The target was an SRPBCC domain-containing protein from Actinomycetes.

Target sequence: MPVISSTRDPEARSLTIVCEFAAPVERIWQLWEDPRQLEKWWCPEPFPATFETHDLTPGGTSSYYSTGPAGEFQRAWWATTAVDRPHRIEFDGGLADNDTKAPDPDGSMHGVVTFESVELGGRPATRLTAVTVFDSVPYLEKMLAMGHEEGSKMALNQIDGLLAEVLA

Starting nanobody, numbered sequentially along the chain: DVQLVESGGGLVQAGGSLRLSCAASGFTFSSDAMYWGRQAPGKGREWVSGINWNGGTTYYADSVKGRFTISRDNAKNTLYLQMNNLKPEDTALYYCARVVLFYNGFIYWGQGTQVTVSS

Modelled complex:
């Protein structure tokens, strides 16, 4: 399982997830940069994401939706605030109106993702740290009660399957 | 607190029937899609069936189509799975699941109820 820890910090209104992948940072970065690869893991199966736009540059925006086999549909958004390729991404994100794509005014979250080059058994590997900061403690509590931590871990744990496809 | 409590499992002969129930609390049941999943010994968890908030759209895995029927009673906050013509391959721990699509998708699983189909 790529996820090795997850930690809640209510005082900082944050959730931190740490992953290790047996692949170099440049390969892991592609999974976040390329919308066709990002779609394959961003949401847990069988609830795939579809990215209509994905501009991973400072000030860039991304628009996507997730669907489910019982007809579920929900739009969401990213707004990229900082990029230090291939080591760091900062973005805001949240739900969007399904018809207008307007960001949901009820709340948003700020993500910071870092990609650190490490070694596993003498081979290039990546330690990924994803920190999510929520707008308020009530919003953090709402998102955690809705299963945001579990969903995020499930999504990140799908990455190993994509790495295996390329190597096979 | 979201709680999903499955019941109705048991031991049954091949060709028999069981009806599973899932009692839900801690969320607005009538607003969410609900799913059944299962995990057979030595295998990964798989999706079995799903139903949208009002029962208008259903999903079945190919292996259970025509034999299983998902339903819900929003007044009782209860999800059901009618399982007919059971096969030994249906032996598994059966879970109900609440799915909430937000950001990355969220799945809450119950503790499960065991179904064992003898040949």

All structures and binding outcomes described here were predicted by computation, and none was measured.

## Mutant 1: positions 102 and 103

In the binder's CDR3, phenylalanine 102 went to asparagine and tyrosine 103 to isoleucine. Phe102 had only grazed target Leu95, while Tyr103 lay against target Trp42 and Met109. Predicted binding improved, and this mutant became the current lead.

Asn102 hydrogen-bonded to the backbone of target Met146. Ile103 bonded through its own backbone to target Trp42 and Tyr64 and nestled among Gly94, Leu95, Met109, Met143 and His148. That largely nonpolar pocket probably suited a compact, branched side chain, though either swap could have supplied the gain.

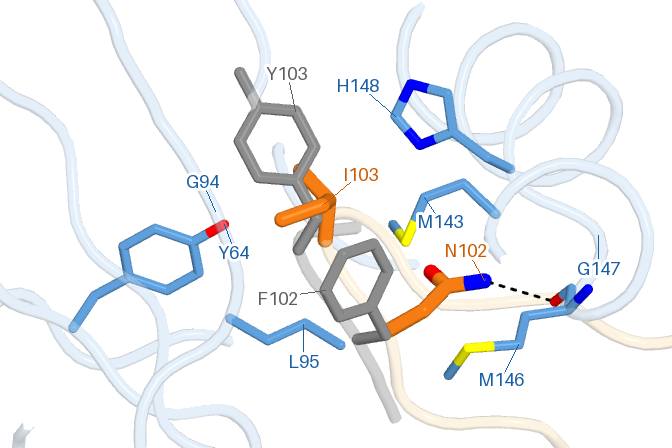
Phenylalanine 102 to asparagine and tyrosine 103 to isoleucine near target Tyr64, Leu95 and Met146, with old side chains gray, new ones orange and target residues blue. In every panel, a dashed line is a polar contact in that particular model; the text goes by what most predictions agree on, which may be fewer bonds.

## Mutant 2: positions 99 and 101

The CDR3 swaps were valine 99 to methionine and leucine 101 to glutamate. Both old residues touched target Phe47, and Leu101 also reached target Glu72, Phe73 and Gln74. With these swaps, predicted binding weakened sharply, and the lead was kept. No reliable bound arrangement emerged, but a negative charge between a phenyl ring and another glutamate was a plausible cause.

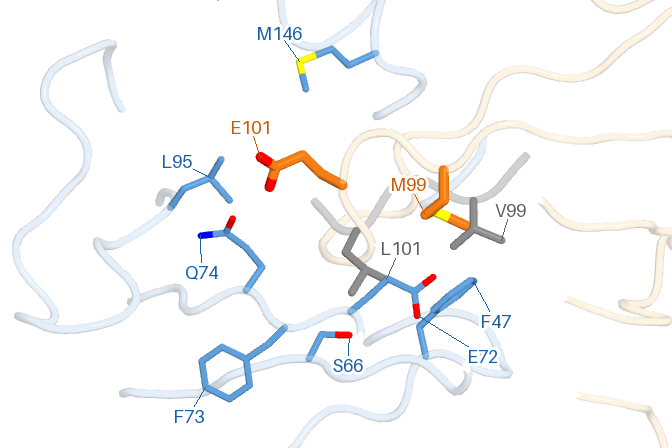
Valine 99 to methionine and leucine 101 to glutamate near target Phe47 and Glu72.

## Mutant 3: positions 58 and 103

This mutant changed threonine 58 to isoleucine in CDR2 and returned isoleucine 103 to tyrosine. Thr58 had no lasting contact, whereas Ile103 filled the pocket around target Leu95. Carrying both, the binder was predicted to bind more weakly than the current lead, which stayed.

Ile58 found no steady partner either, pointing to position 103. Tyr103 lost the hydrogen bond to target Trp42 and contact with Leu95 and Met143, suggesting that its ring fitted the pocket less well.

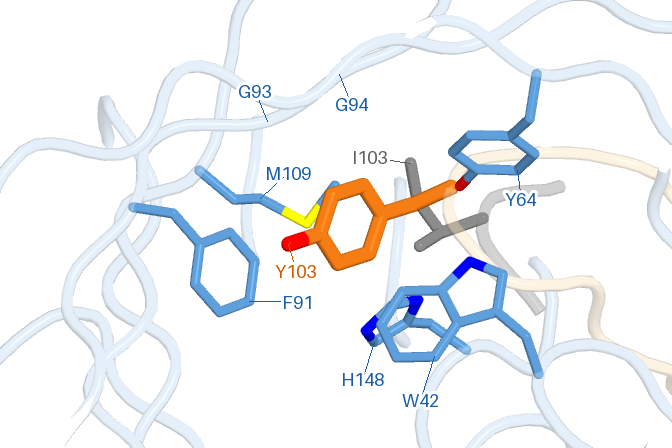
Isoleucine 103 to tyrosine near target Trp42, Tyr64 and Met109.

## Mutant 4: positions 57 and 104

Threonine 57 went to isoleucine in CDR2 and asparagine 104 to histidine in CDR3. Thr57 had touched target Ala70. Asn104 had bonded to the backbone of target Trp42 and to Ser152, resting against both and against Gly151 and Ala155. The pair was computed to enhance affinity and was carried forward.

Both new residues kept those neighbours, although the hydrogen bond to target Ser152 disappeared. The contacts did not explain the gain.

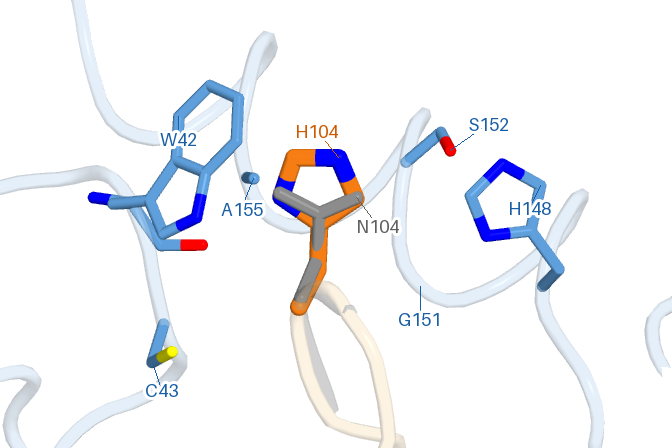
Asparagine 104 to histidine near target Trp42, Ser152 and Ala155.

## Mutant 5: positions 59 and 106

The swaps were tyrosine 59 to histidine in CDR2 and phenylalanine 106 to glutamate in CDR3. Tyr59 had leaned on target Pro69, and Phe106 on target Glu150, Gly151 and Met154. When they were introduced into the current lead, modelled binding weakened, and neither was kept.

His59 still met the proline, while Glu106 touched only target Gly147 and Gly151. Lost nonpolar contact and repulsion from target Glu150 may both have contributed.

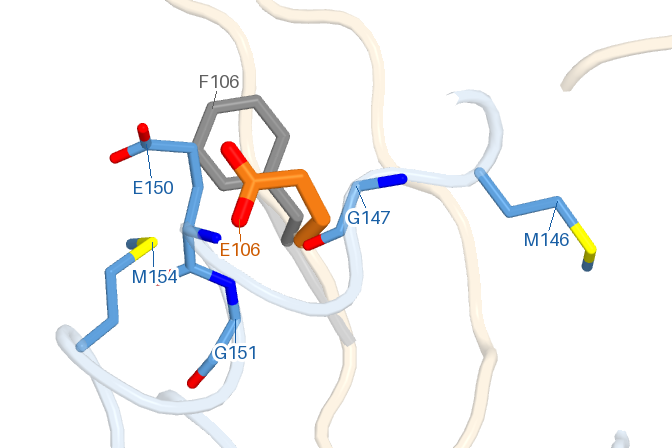
Phenylalanine 106 to glutamate near target Glu150, Gly151 and Met154.

## Mutant 6: positions 33 and 35

In CDR1, alanine 33 went to lysine and tyrosine 35 to isoleucine. Ala33 had touched target Glu72. Tyr35 had sat against target Phe47, Pro69, Ala70 and Glu72, hydrogen-bonding to Glu72 and the Ala70 backbone. The predicted consequence was much worse binding, so the lead stood.

The binder could not be placed with confidence. Isoleucine's side chain cannot form tyrosine's hydrogen bonds, and lysine may have crowded the site.

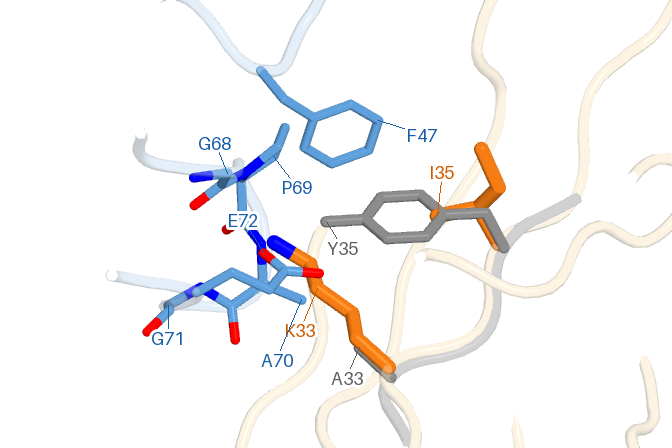
Alanine 33 to lysine and tyrosine 35 to isoleucine, laid onto the earlier design's pose near target Phe47, Ala70 and Glu72.

## Mutant 7: positions 100 and 104

This mutant changed valine 100 to tyrosine and histidine 104 to tryptophan in CDR3. Val100 had touched target Met146, and His104 target Trp42, Gly151, Ser152 and Ala155. With these swaps, expected binding weakened, and both were dropped.

Tyr100 stayed on the methionine. Trp104 reached target Trp32 and His148 and bonded backbone to backbone with Ser152, but lost the bond to Trp42. Asn102 also lost its bond to target Met146, suggesting that the larger rings shifted the loop.

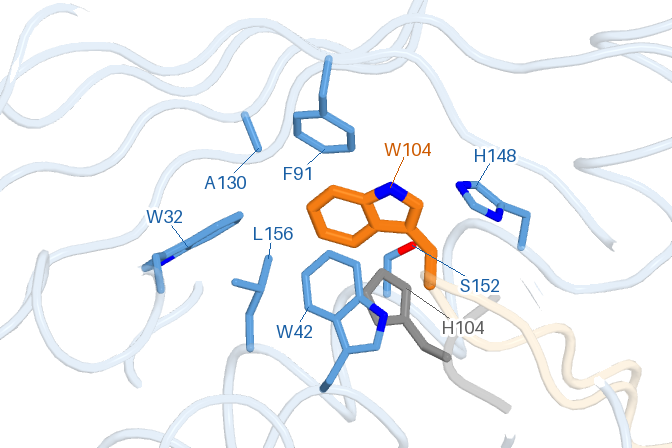
Histidine 104 to tryptophan near target Trp32, Trp42 and Ser152.

## Mutant 8: positions 101 and 106

Leucine 101 went to proline and phenylalanine 106 to tyrosine. Leu101 had covered target Phe47 and the strand from Glu72 to Gln74, while Phe106 met target Glu150, Gly151 and Met154. Carrying both, the binder was predicted to interact far more weakly than the current lead, which remained.

There was no dependable complex to inspect. Proline was the likelier culprit, since it shortens the side chain's reach and constrains the backbone.

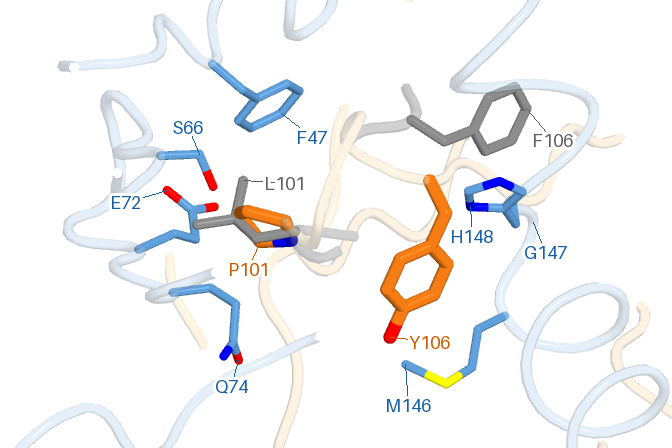
Leucine 101 to proline and phenylalanine 106 to tyrosine near target Phe47, Glu72 and Met146.

## Mutant 9: positions 102 and 105

The CDR3 swaps were asparagine 102 to tyrosine and glycine 105 to serine. Asn102 had bonded to the backbone of target Met146, and Gly105 had just brushed target Pro44 and Gly151. The pair was computed to reduce affinity and was discarded.

Tyr102 contacted target Leu95, Met109, Met143 and His148, while Ser105 touched target Cys43 and bonded to Ser66. Ile103 lost target Leu95 and His148, so the tyrosine may have competed with its neighbour for the pocket.

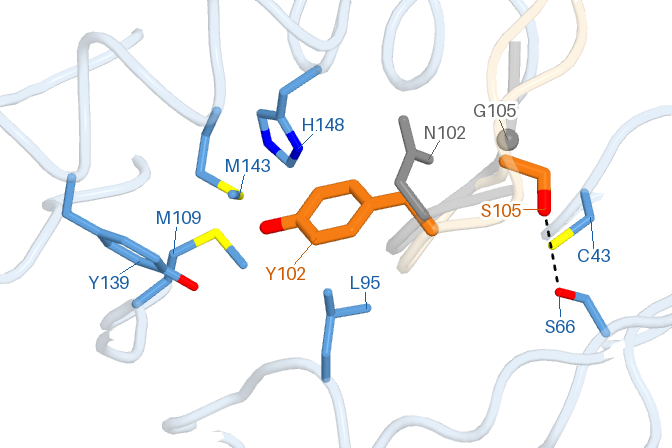
Asparagine 102 to tyrosine and glycine 105 to serine near target Ser66, Leu95 and His148.

## Mutant 10: positions 106 and 107

In CDR3, phenylalanine 106 went to aspartate and isoleucine 107 to methionine. Phe106 had rested on target Glu150, Gly151 and Met154, and Ile107 on target Pro44 and Phe47. Introducing both weakened predicted binding, leaving the lead unchanged.

Met107 kept its predecessor's partners and added target Met154. Asp106 moved to target Met146 and Gly147 and bonded to the His148 backbone. As in mutant 5, an acid near target Glu150 may have been unfavorable.

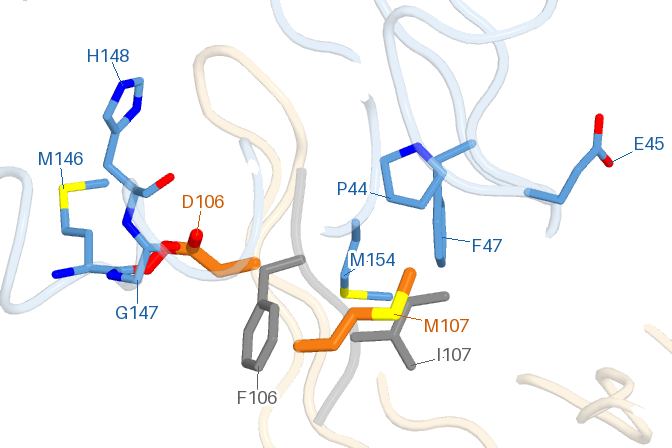
Phenylalanine 106 to aspartate and isoleucine 107 to methionine near target Phe47, His148 and Met154.

## Mutant 11: positions 57 and 105

This mutant changed isoleucine 57 to valine and glycine 105 to leucine. Ile57 had touched target Ala70, and Gly105 had skimmed target Pro44 and Gly151. The modelled result was worse binding, and neither swap was retained.

Val57 kept its partner. Leu105 pressed on target Pro44 and Phe47, but binder Ile107 lost that phenylalanine and binder Phe106 changed neighbours. Leucine was perhaps bulky enough to displace the surrounding loop.

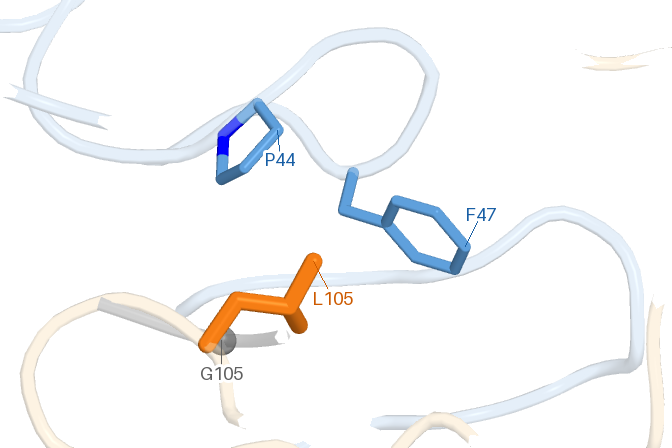
Glycine 105 to leucine near target Pro44 and Phe47.

## Mutant 12: positions 59 and 105

Tyrosine 59 went to tryptophan and glycine 105 to alanine. Tyr59 had lain on target Pro69, while Gly105 scarcely reached target Pro44 and Gly151. With these swaps, predicted binding improved, giving a new lead.

Trp59 stayed on the proline, and Ala105 met target Pro44 and Phe47 without disturbing other contacts. A methyl group may have filled a small gap, or the broader ring may have covered the proline better.

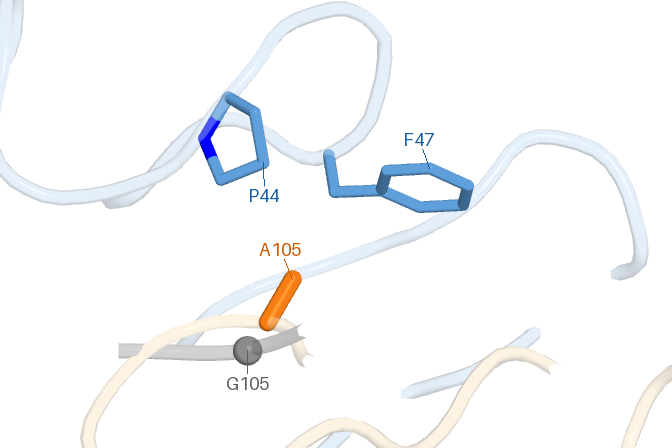
Glycine 105 to alanine near target Pro44 and Phe47.

## Mutant 13: positions 35 and 57

The swaps were tyrosine 35 to histidine and isoleucine 57 to tryptophan. Tyr35 had touched target Phe47 and Pro69 and bonded to Glu72 and the backbone of Ala70, which binder Ile57 also contacted. Carrying both, the binder formed a far weaker predicted interaction than the current lead, which was kept.

His35 retained the bond to target Glu72 but not to Ala70, possibly because it was too short. Trp57 made no lasting contact.

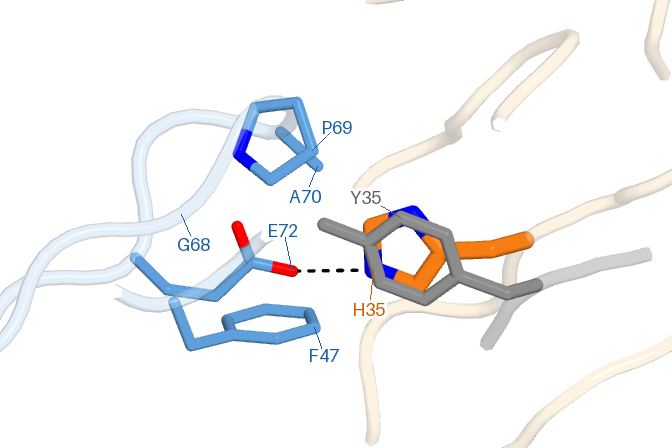
Tyrosine 35 to histidine near target Phe47, Ala70 and Glu72.

## Mutant 14: positions 35 and 57 again

Here tyrosine 35 went to arginine and isoleucine 57 to valine. Both old residues had engaged target Ala70, with Tyr35 also on target Phe47, Pro69 and Glu72. The pair was computed to reduce affinity greatly and was dropped.

No trustworthy binding mode was found. Valine 57 had kept its contact in mutant 11, so losing the tyrosine was the likelier cause, despite arginine's potential to pair with glutamate.

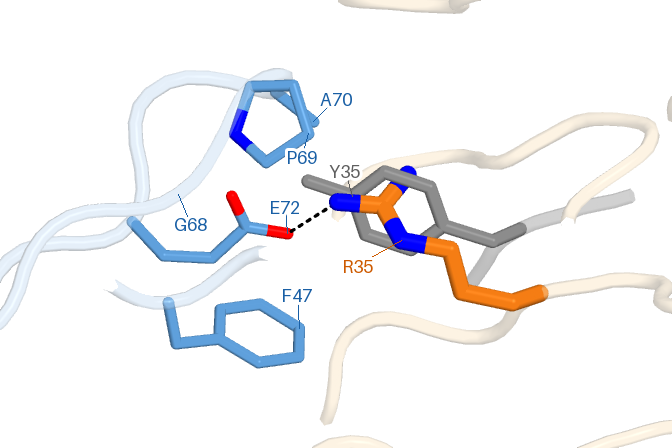
Tyrosine 35 to arginine near target Phe47, Pro69 and Glu72.

## Mutant 15: positions 32, 53, 100 and 106

This mutant changed aspartate 32 to serine in CDR1, tryptophan 53 to asparagine in CDR2, and valine 100 to isoleucine and phenylalanine 106 to tyrosine in CDR3. Asp32 and Trp53 had no steady partners, Val100 touched target Met146, and Phe106 by now touched only target Glu150. When all were introduced, predicted binding improved, and the mutant became the current lead.

Ile100 stayed on the methionine. Tyr106 lay along target Met146, Gly147, His148 and Gly151 and hydrogen-bonded to His148. That fit plausibly helped, though no swap was tested alone.

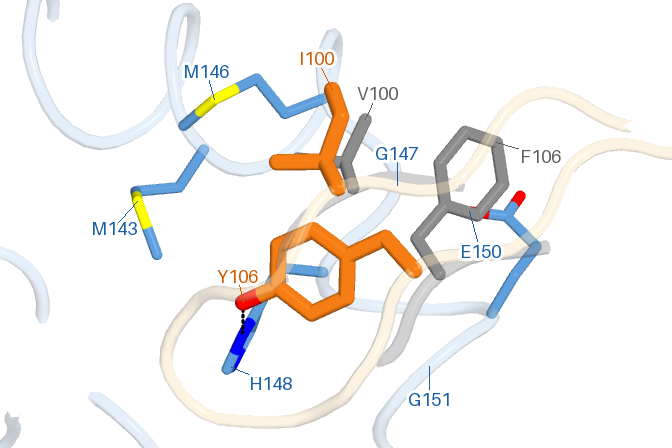
Valine 100 to isoleucine and phenylalanine 106 to tyrosine near target Met146 and His148.

## Mutant 16: positions 50 and 59

In CDR2, glycine 50 went to isoleucine and tryptophan 59 back to tyrosine. Gly50 had lightly brushed target Ala70, and Trp59 had covered target Pro69. Predicted binding worsened greatly, and the lead stood.

Ile50 pressed against both target residues, Tyr59 lost steady contact, and binder Tyr35 lost its bond to the target Ala70 backbone. Earlier leads had tolerated Tyr59, so crowding by isoleucine seemed the main cause.

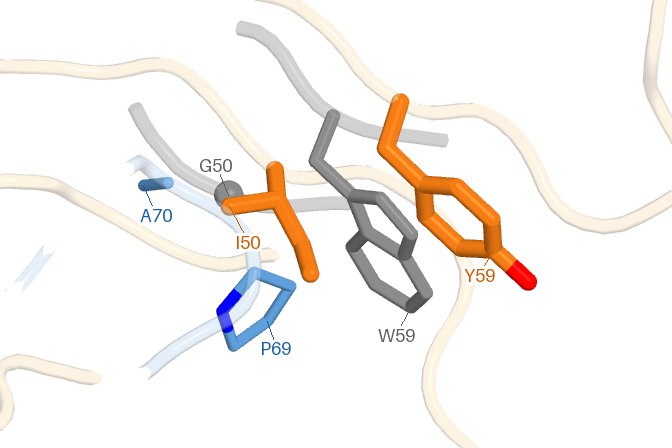
Glycine 50 to isoleucine and tryptophan 59 to tyrosine near target Pro69 and Ala70.

## Final design and what the predictions favored

Mutant 15 was the best design, with far better predicted binding than the start. It combined the swaps of mutants 1, 4, 12 and 15.

Final sequence: DVQLVESGGGLVQAGGSLRLSCAASGFTFSSSAMYWGRQAPGKGREWVSGINNNGGITWYADSVKGRFTISRDNAKNTLYLQMNNLKPEDTALYYCARVILNIHAYIYWGQGTQVTVSS

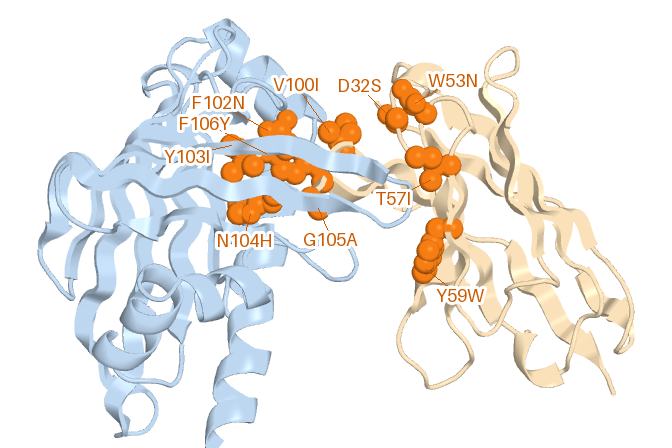
The whole final complex, with the target pale blue, the binder pale orange and side chains that differ from the start as orange spheres.

Because swaps came in groups, preferences at single positions remained inferences. Around target Phe47 and Pro69 to Glu72, the predictions favored a binder with Tyr35 for its ring and hydrogen bonds, small residues at 33 and 50, and nonpolar contact from Ile57, Trp59, Val99, Leu101 and Ile107. Elsewhere in CDR3 they favored Ile100 on target Met146, a compact Asn102 beside the pocket-filling Ile103, His104 bonded to target Trp42, a small Ala105, and an aromatic Tyr106 bonded to target His148.

The predictions argued against replacing Tyr35, placing glutamate or proline at 101, putting an acid at 106, or adding much bulk at 50 or anywhere from 102 to 105.